# Editing a minibinder against a TlpA family protein disulfide reductase

The target was a TlpA family protein disulfide reductase from a candidate division KSB1 bacterium.

Target sequence: MEKTDIWRFQMKKSRMLGLIVFISAISLTACSGNGEGRAQDAEKSATQAEYNTKYNFMTKLLDNSDVRLEDFRGKVVIVDLWDTWCPPCRMEIPHFIELYSVYKDAGFIMLGLAFGQEGMPAVLSFIQEYGINYLNGLVNEDVIAKLGQPQGIPTTFVFDQNGNIYKKYVGYREKSVFEADIKSLLKL

Starting binder: PDSYEILYEFMKKLYDDKDISEKNKKDIKYFMKKLKELKKQGKAPPDNPEFQEFHREFWQYMNQ

Here is the predicted structure of the unmutated complex.
Amino acid sequence: MEKTDIWRFQMKKSRMLGLIVFISAISLTACSGNGEGRAQDAEKSATQAEYNTKYNFMTKLLDNSDVRLEDFRGKVVIVDLWDTWCPPCRMEIPHFIELYSVYKDAGFIMLGLAFGQEGMPAVLSFIQEYGINYLNGLVNEDVIAKLGQPQGIPTTFVFDQNGNIYKKYVGYREKSVFEADIKSLLKL
Amino acid sequence: PDSYEILYEFMKKLYDDKDISEKNKKDIKYFMKKLKELKKQGKAPPDNPEFQEFHREFWQYMNQ
Repeated sequence: MEKTDIWRFQMKKSRMLGLIVFISAISLTACSGNGEGRAQDAEKSATQAEYNTKYNFMTKLLDNSDVRLEDFRGKVVIVDLWDTWCPPCRMEIPHFIELYSVYKDAGFIMLGLAFGQEGMPAVLSFIQEYGINYLNGLVNEDVIAKLGQPQGIPTTFVFDQNGNIYKKYVGYREKSVFEADIKSLLKL
Repeated sequence: PDSYEILYEFMKKLYDDKDISEKNKKDIKYFMKKLKELKKQGKAPPDNPEFQEFHREFWQYMNQ
């Protein structure tokens, strides 16, 4: 039937609980903030390549700060579209935790974007439980407009240093698949 | 709690929602029944191609 019947219920609960918990959680989860440090100008100078704005979405991180894909110019970015109720998503997340730990200082950014269909409290609880060490934010209308409505989750985009899609994966993948992409793009 | 149990509890929340239409309630019941059948196969989700197809179908249902 109409998708808004089911999704509206989850969004309504999420907004009510998220409003109350969201204010408190944002204050408490400042550790995910990238601060105001931007490496865009330095990375742009180093690459000298034109950045692709076709996929340049804007959304919110869980601390309510804005993020755009172009904020990571000069870095390899994996964007993972996921949700808390999604078993194959949950099985991929340890891979991303490990990959971020290994490659973050080599120019790799890991970004999770949750649909939040069980509400913001469920997303925040999951991040804490799994020890997720990388940036997370929310899927919004602009993410969908720029990346498309996924055919299923997880859906994972691998972006090169200039905002081009290098690979798109629908469904679960082993860590080695993502690691090969990261190494290829970082010339490792 | 295993991954099938987590997904089943999400579907049950949808099924038990007081505002769910009768059509969606029947659809969710169908998905819950199929998920139980898939769980009986004893394979983790990445190792079960039938689960992967089921999960894609459920996602598409949720987002149609």

Every structure and binding outcome here was computed, with no experimental measurement behind it.

## Asn24Lys, Arg56Tyr and Phe58Met

Together, Asn24Lys, Arg56Tyr and Phe58Met greatly weakened the predicted interaction. In the starting binder, Asn24 on helix 2 lay against target Ile6, while on helix 3 Arg56 grazed target Gln151 and Phe58 rested on target Trp85. The variant could not be placed reliably. Losing an aromatic partner for Trp85 may have hurt, but the three edits could not be separated. The starting binder remained the template.

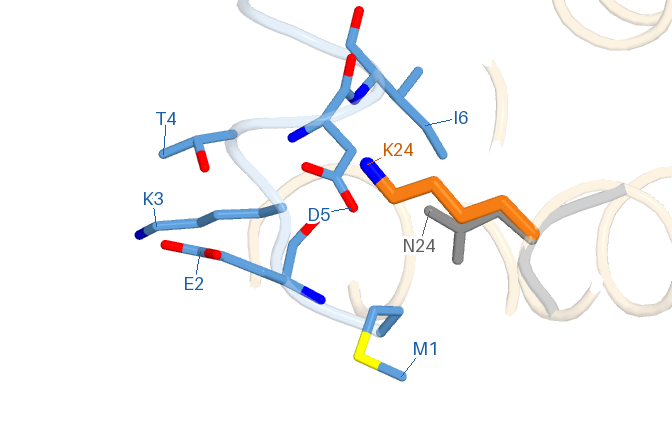
Asn24Lys on the earlier pose near target Met1 to Ile6, with the old side chain gray, the new one orange and target residues blue. Only one of the repeated predictions is pictured each time, with dashes for its possible hydrogen bonds; the description keeps to bonds found in a majority of the models.

## Phe10Leu and Phe58His

Phe10Leu with Phe58His appeared to compromise modelled binding severely. Phe10, on helix 1, had touched target Trp85, Gln117 and Glu118, so both edits altered rings that met the same tryptophan. No dependable pose emerged. Leucine is smaller and histidine more polar, which plausibly left Trp85 poorly covered. Neither edit was kept.

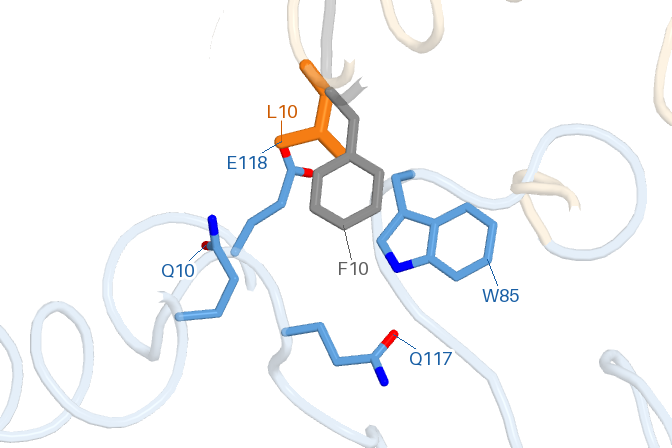
Phe10Leu on the earlier pose, with target Gln10, Trp85, Gln117 and Glu118.

## Ile6Glu and Phe10Ile

For Ile6Glu with Phe10Ile, predicted binding was far lower. The binder's Ile6, on helix 1, had sat against target Trp85 and Arg90. A glutamate might in principle pair with that arginine, but there was no credible pose in which to look. Both edits took nonpolar surface away from Trp85, a possible cause, and the template stood.

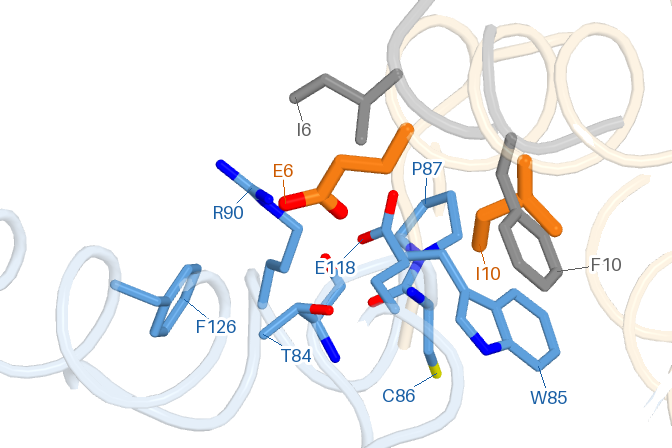
Ile6Glu and Phe10Ile on the earlier pose, near target Trp85, Arg90 and Glu118.

## Phe10Tyr

The modelled grip of the Phe10Tyr variant loosened sharply. The edit added only a hydroxyl to the ring beside target Trp85, Gln117 and Glu118, yet the binder no longer docked convincingly. The old contacts did not explain so large an effect, and the edit was set aside.

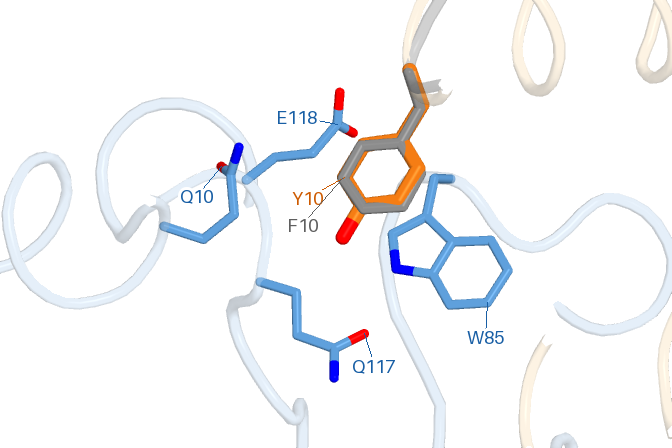
Phe10Tyr on the earlier pose, with target Gln10, Trp85, Gln117 and Glu118.

## Ile6Gln

With Ile6Gln, predicted affinity improved. The glutamine gave up isoleucine's contact with target Trp85 but stayed against target Arg90 and hydrogen-bonded to it, as an amide oxygen readily does with arginine. In the binder's loop before helix 3, Pro46 gained contacts with target Pro87 and Pro88, and Asp47 with target Met91. Either the new bond or the better seated loop could have accounted for the gain. This design became the template.

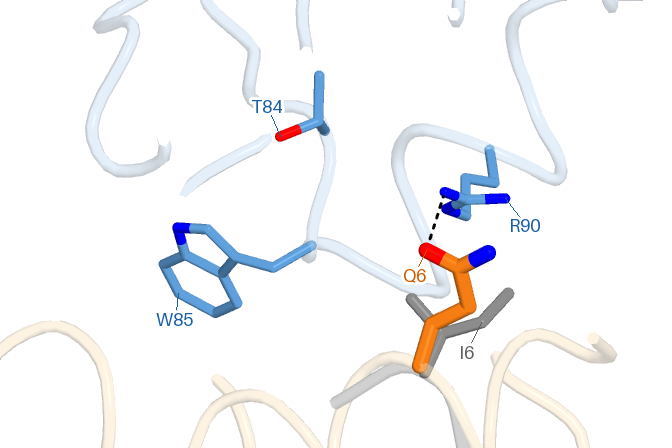
Ile6Gln with target Thr84, Trp85 and Arg90.

## Phe10Tyr and His55Phe

Phe10Tyr and His55Phe together strengthened the predicted interaction. Tyr10 kept the template's contacts with target Trp85 and Glu118. His55, on helix 3, had touched target Trp85, Cys86, Pro88 and Ile153 and hydrogen-bonded to the Ile153 backbone. Phenylalanine lost that bond, kept all four neighbours and added target Pro87.

That largely nonpolar patch may have suited a hydrophobic ring better than an imidazole. It was tempting to credit His55Phe, since Phe10Tyr alone had fared badly, but that was on a different template and His55Phe was never tried alone. Both edits were carried forward.

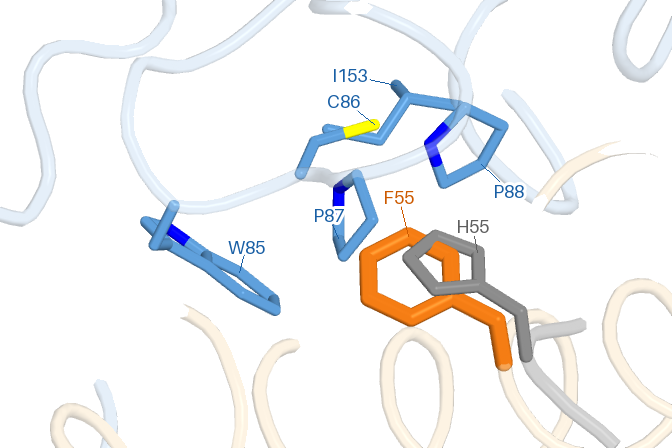
His55Phe with target Trp85, Cys86, Pro87, Pro88 and Ile153.

## Phe55Met, Tyr61Lys and Gln64Ile

Phe55Met, Tyr61Lys and Gln64Ile appeared to cost a great deal of predicted binding. Phe55 had covered the patch around target Cys86. Near the binder's C-terminus, Tyr61 had met target Lys3 and Ile6, and Gln64 had made a backbone hydrogen bond with target Thr4. The variant had no trustworthy pose. Methionine may have filled the patch less well than a ring, or Lys61 may have been repelled by target Lys3. The template was unchanged.

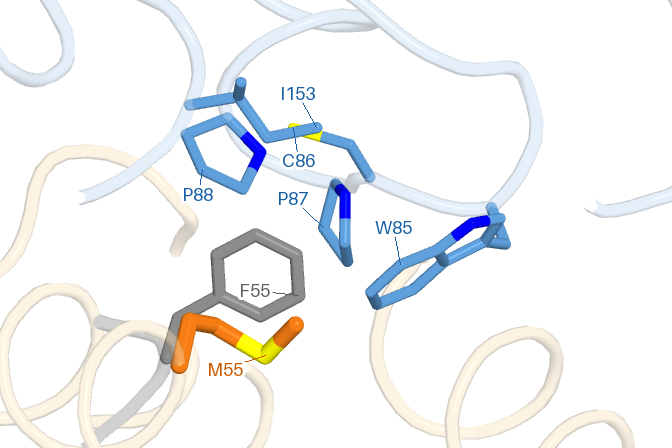
Phe55Met on the earlier pose, with target Trp85 to Pro88 and Ile153.

## Pro45Gly and Met62Tyr

For Pro45Gly with Met62Tyr, computed binding was much lower. Binder position 45, in the loop, made no lasting target contact before or after. On helix 3, Met62 had leaned on target Ile6, whereas the tyrosine reached target Trp85 and Gln117. Binder Asn24 also lost a contact with target Glu2. These changes did not obviously explain the drop, though glycine may have made the loop too flexible. Both edits were dropped.

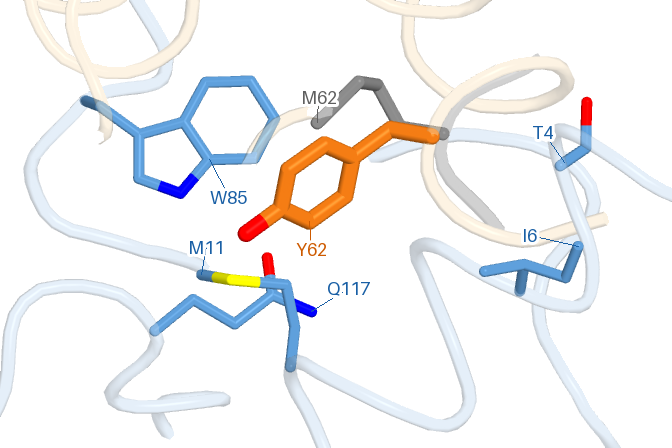
Met62Tyr with target Thr4, Ile6, Met11, Trp85 and Gln117.

## Gln6Ile, Arg56Lys and Met62Lys

The predicted grip of the variant carrying Gln6Ile, Arg56Lys and Met62Lys tightened. In the template, Gln6 had lain against target Arg90 and hydrogen-bonded to the target Trp85 backbone. Restoring isoleucine traded that bond for packing on Trp85. Arg56 had only brushed target Gln151, Gly152 and Val170, while Lys56 settled against Gln151. Lys62 left target Ile6 and just skimmed target Gln117, and binder Asn24 again lost target Glu2.

No single edit could claim the gain, but it suggested that neither glutamine at binder position 6 nor those two contacts with the target's N-terminus were essential. This became the template.

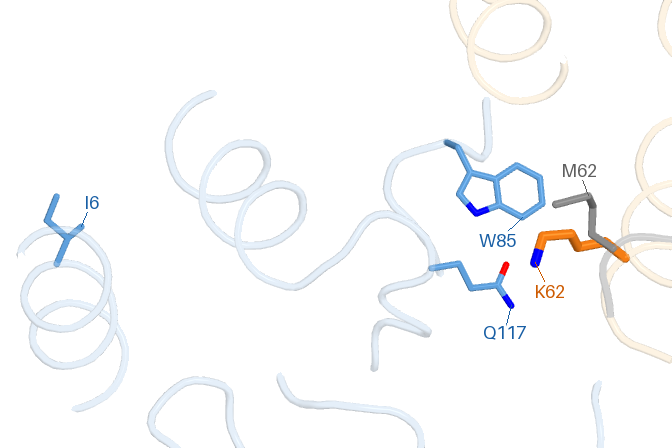
Met62Lys with target Ile6, Trp85 and Gln117.

## Gln60His

With Gln60His, predicted affinity worsened greatly. Gln60, on helix 3, had hydrogen-bonded to the backbone of target Gln151, a residue the histidine scarcely reached. The binder shifted: its Pro46 left target Pro87 and Pro88 for Tyr172, and its Asp47 lost target Met91. Glutamine's long, flexible amide had probably helped hold the helix in register. The template kept Gln60.

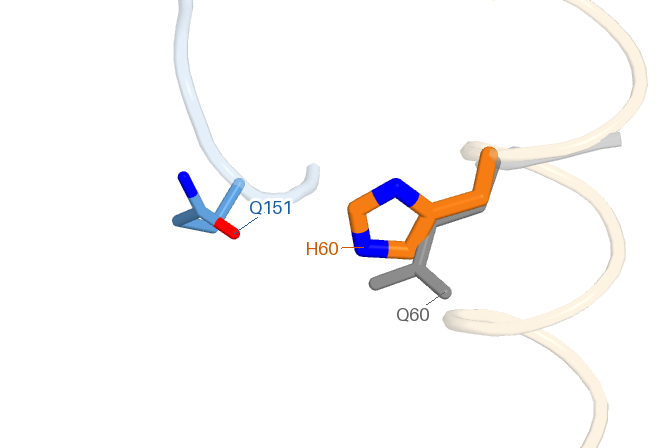
Gln60His with target Gln151, the old binder laid onto the new pose.

## Lys13His

Lys13His markedly weakened the modelled interaction. Lys13, on helix 1, had formed a salt bridge with target Glu118, and the shorter, mostly neutral histidine made only glancing contact. Binder Tyr10 gained a hydrogen bond to Glu118, but the pose moved. Binder Ile6 came off target Trp85, and Pro46 again exchanged target Pro87 and Pro88 for Tyr172. The charge pair seemed to anchor this side of the interface, and Lys13 stayed.

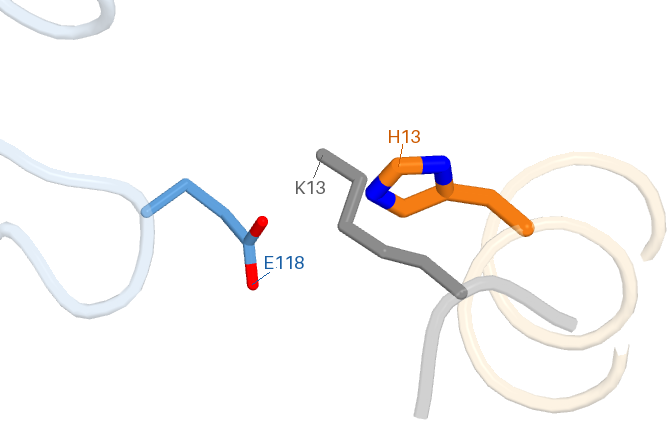
Lys13His with target Glu118.

## Pro46Ile, Phe55Leu and Asn63Ser

Pro46Ile, Phe55Leu and Asn63Ser appeared to undermine predicted binding badly. Binder Pro46 had nestled against target Pro87, Pro88 and Met91, Phe55 had covered the adjoining patch, and Asn63 had hydrogen-bonded to target Gln117 from the end of helix 3. No reliable pose remained. A less rigid loop, a missing ring or a shortened polar side chain could each have contributed. None was retained.

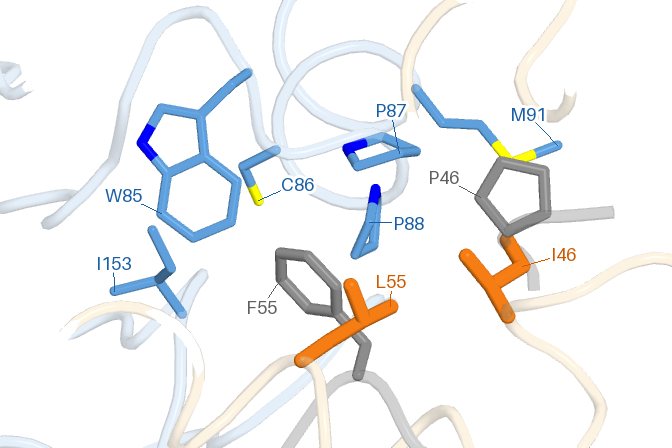
Phe55Leu and Pro46Ile on the earlier pose, with target Trp85 to Pro88, Met91 and Ile153.

## Ser3Ile and Tyr10Ile

For Ser3Ile with Tyr10Ile, expected binding was far lower. Early in helix 1, Ile3 kept serine's contact with target Pro87 and added target Arg90, which binder Ile6 lost. Ile10 touched target Trp85 and Glu118, just as tyrosine had. With the partners so similar, the contacts said little, though a branched side chain may have covered Trp85 less well than a flat ring. The template stood.

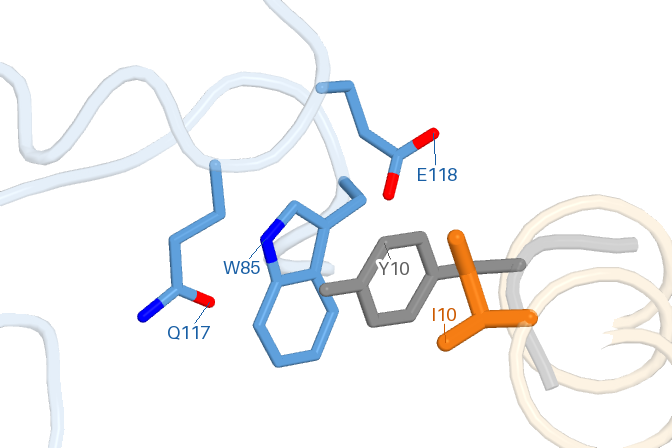
Tyr10Ile with target Trp85, Gln117 and Glu118.

## Asp47Phe and Gln60Asn

The computed grip of the Asp47Phe and Gln60Asn variant loosened drastically. Binder Asp47 had touched target Met91 and Tyr172 while sitting near the like charge of target Glu174, so a neutral ring looked chemically reasonable. The variant nevertheless found no convincing pose. Phenylalanine may have been too bulky, or asparagine too short to reach the target Gln151 backbone. Neither edit was adopted.

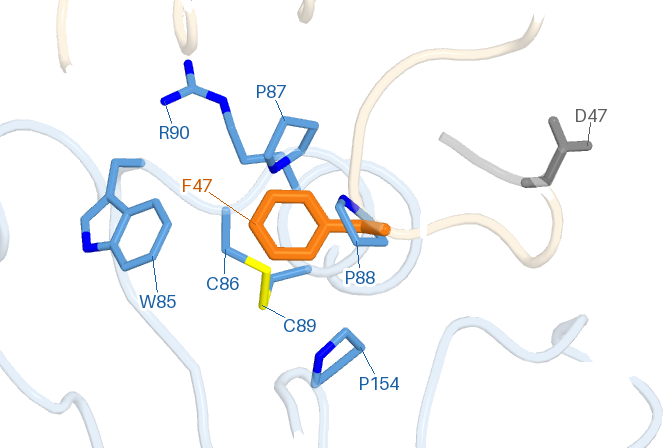
Asp47Phe on the earlier pose, near target Trp85 to Arg90 and Pro154.

## Pro1Ala, Ile6Ala and Gln60Asp

With Pro1Ala, Ile6Ala and Gln60Asp, predicted affinity worsened steeply. Binder Pro1 had grazed target Arg90, and Ile6 had packed against target Trp85 and Arg90; neither alanine held a contact. Asp60 lost the backbone bond to target Gln151, the pose shifted, and binder Asn63 lost its bond to target Gln117. The smaller side chains probably loosened both helices, and the template was kept.

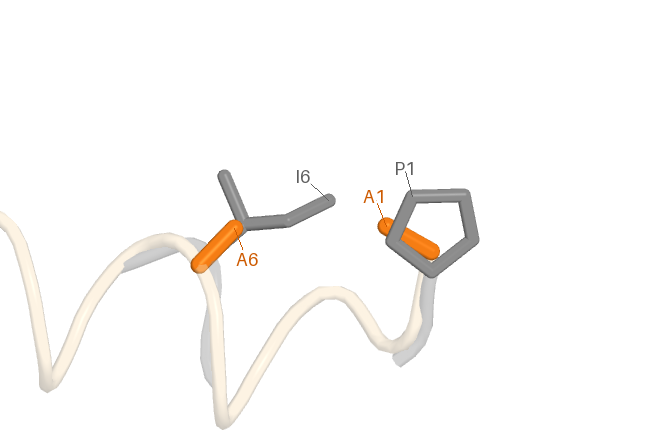
Ile6Ala and Pro1Ala, the old binder laid onto the new pose, with no target residue close enough to draw.

## The best design and what the target favors

The best design came from the Gln6Ile, Arg56Lys and Met62Lys step and differed from the start by Phe10Tyr, His55Phe, Arg56Lys and Met62Lys. Its interface was modelled with confidence, and it was predicted to bind far better than the starting binder.

Final binder: PDSYEILYEYMKKLYDDKDISEKNKKDIKYFMKKLKELKKQGKAPPDNPEFQEFFKEFWQYKNQ

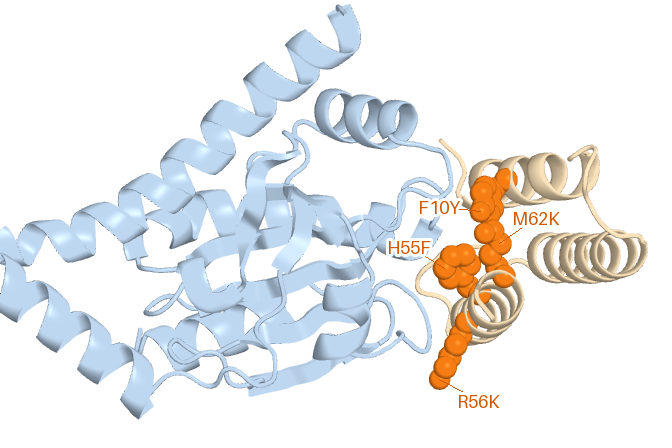
The final complex, with the target pale blue, the binder pale orange and side chains that differ from the start as orange spheres.

The predictions favored a binder that surrounded target Trp85 with hydrophobic side chains, here Ile6, Leu7, Tyr10, Phe55, Phe58 and Trp59. Every design that removed a ring from binder position 10, 55 or 58 did much worse, though always alongside other edits. Position 6 accepted isoleucine or glutamine. Binder Phe55 and Pro46 covered target Pro87 and Pro88. Trp59, never edited, also reached target Phe115, Pro150, Gly152 and Ile153 and hydrogen-bonded to the Pro150 backbone.

Around that core, the models favored polar side chains with enough reach. The clearest cases, each tested by a single edit, were binder Lys13 pairing with target Glu118 and binder Gln60 bonding to the target Gln151 backbone. Binder Gln52 and Asn63 added hydrogen bonds to the target's Tyr172 backbone and Gln117, and lysines at 56 and 62 suited the best design. The predictions argued against shrinking the side chains around Trp85, shortening those at 13 and 60, or shifting the Pro46 loop off the target's two prolines.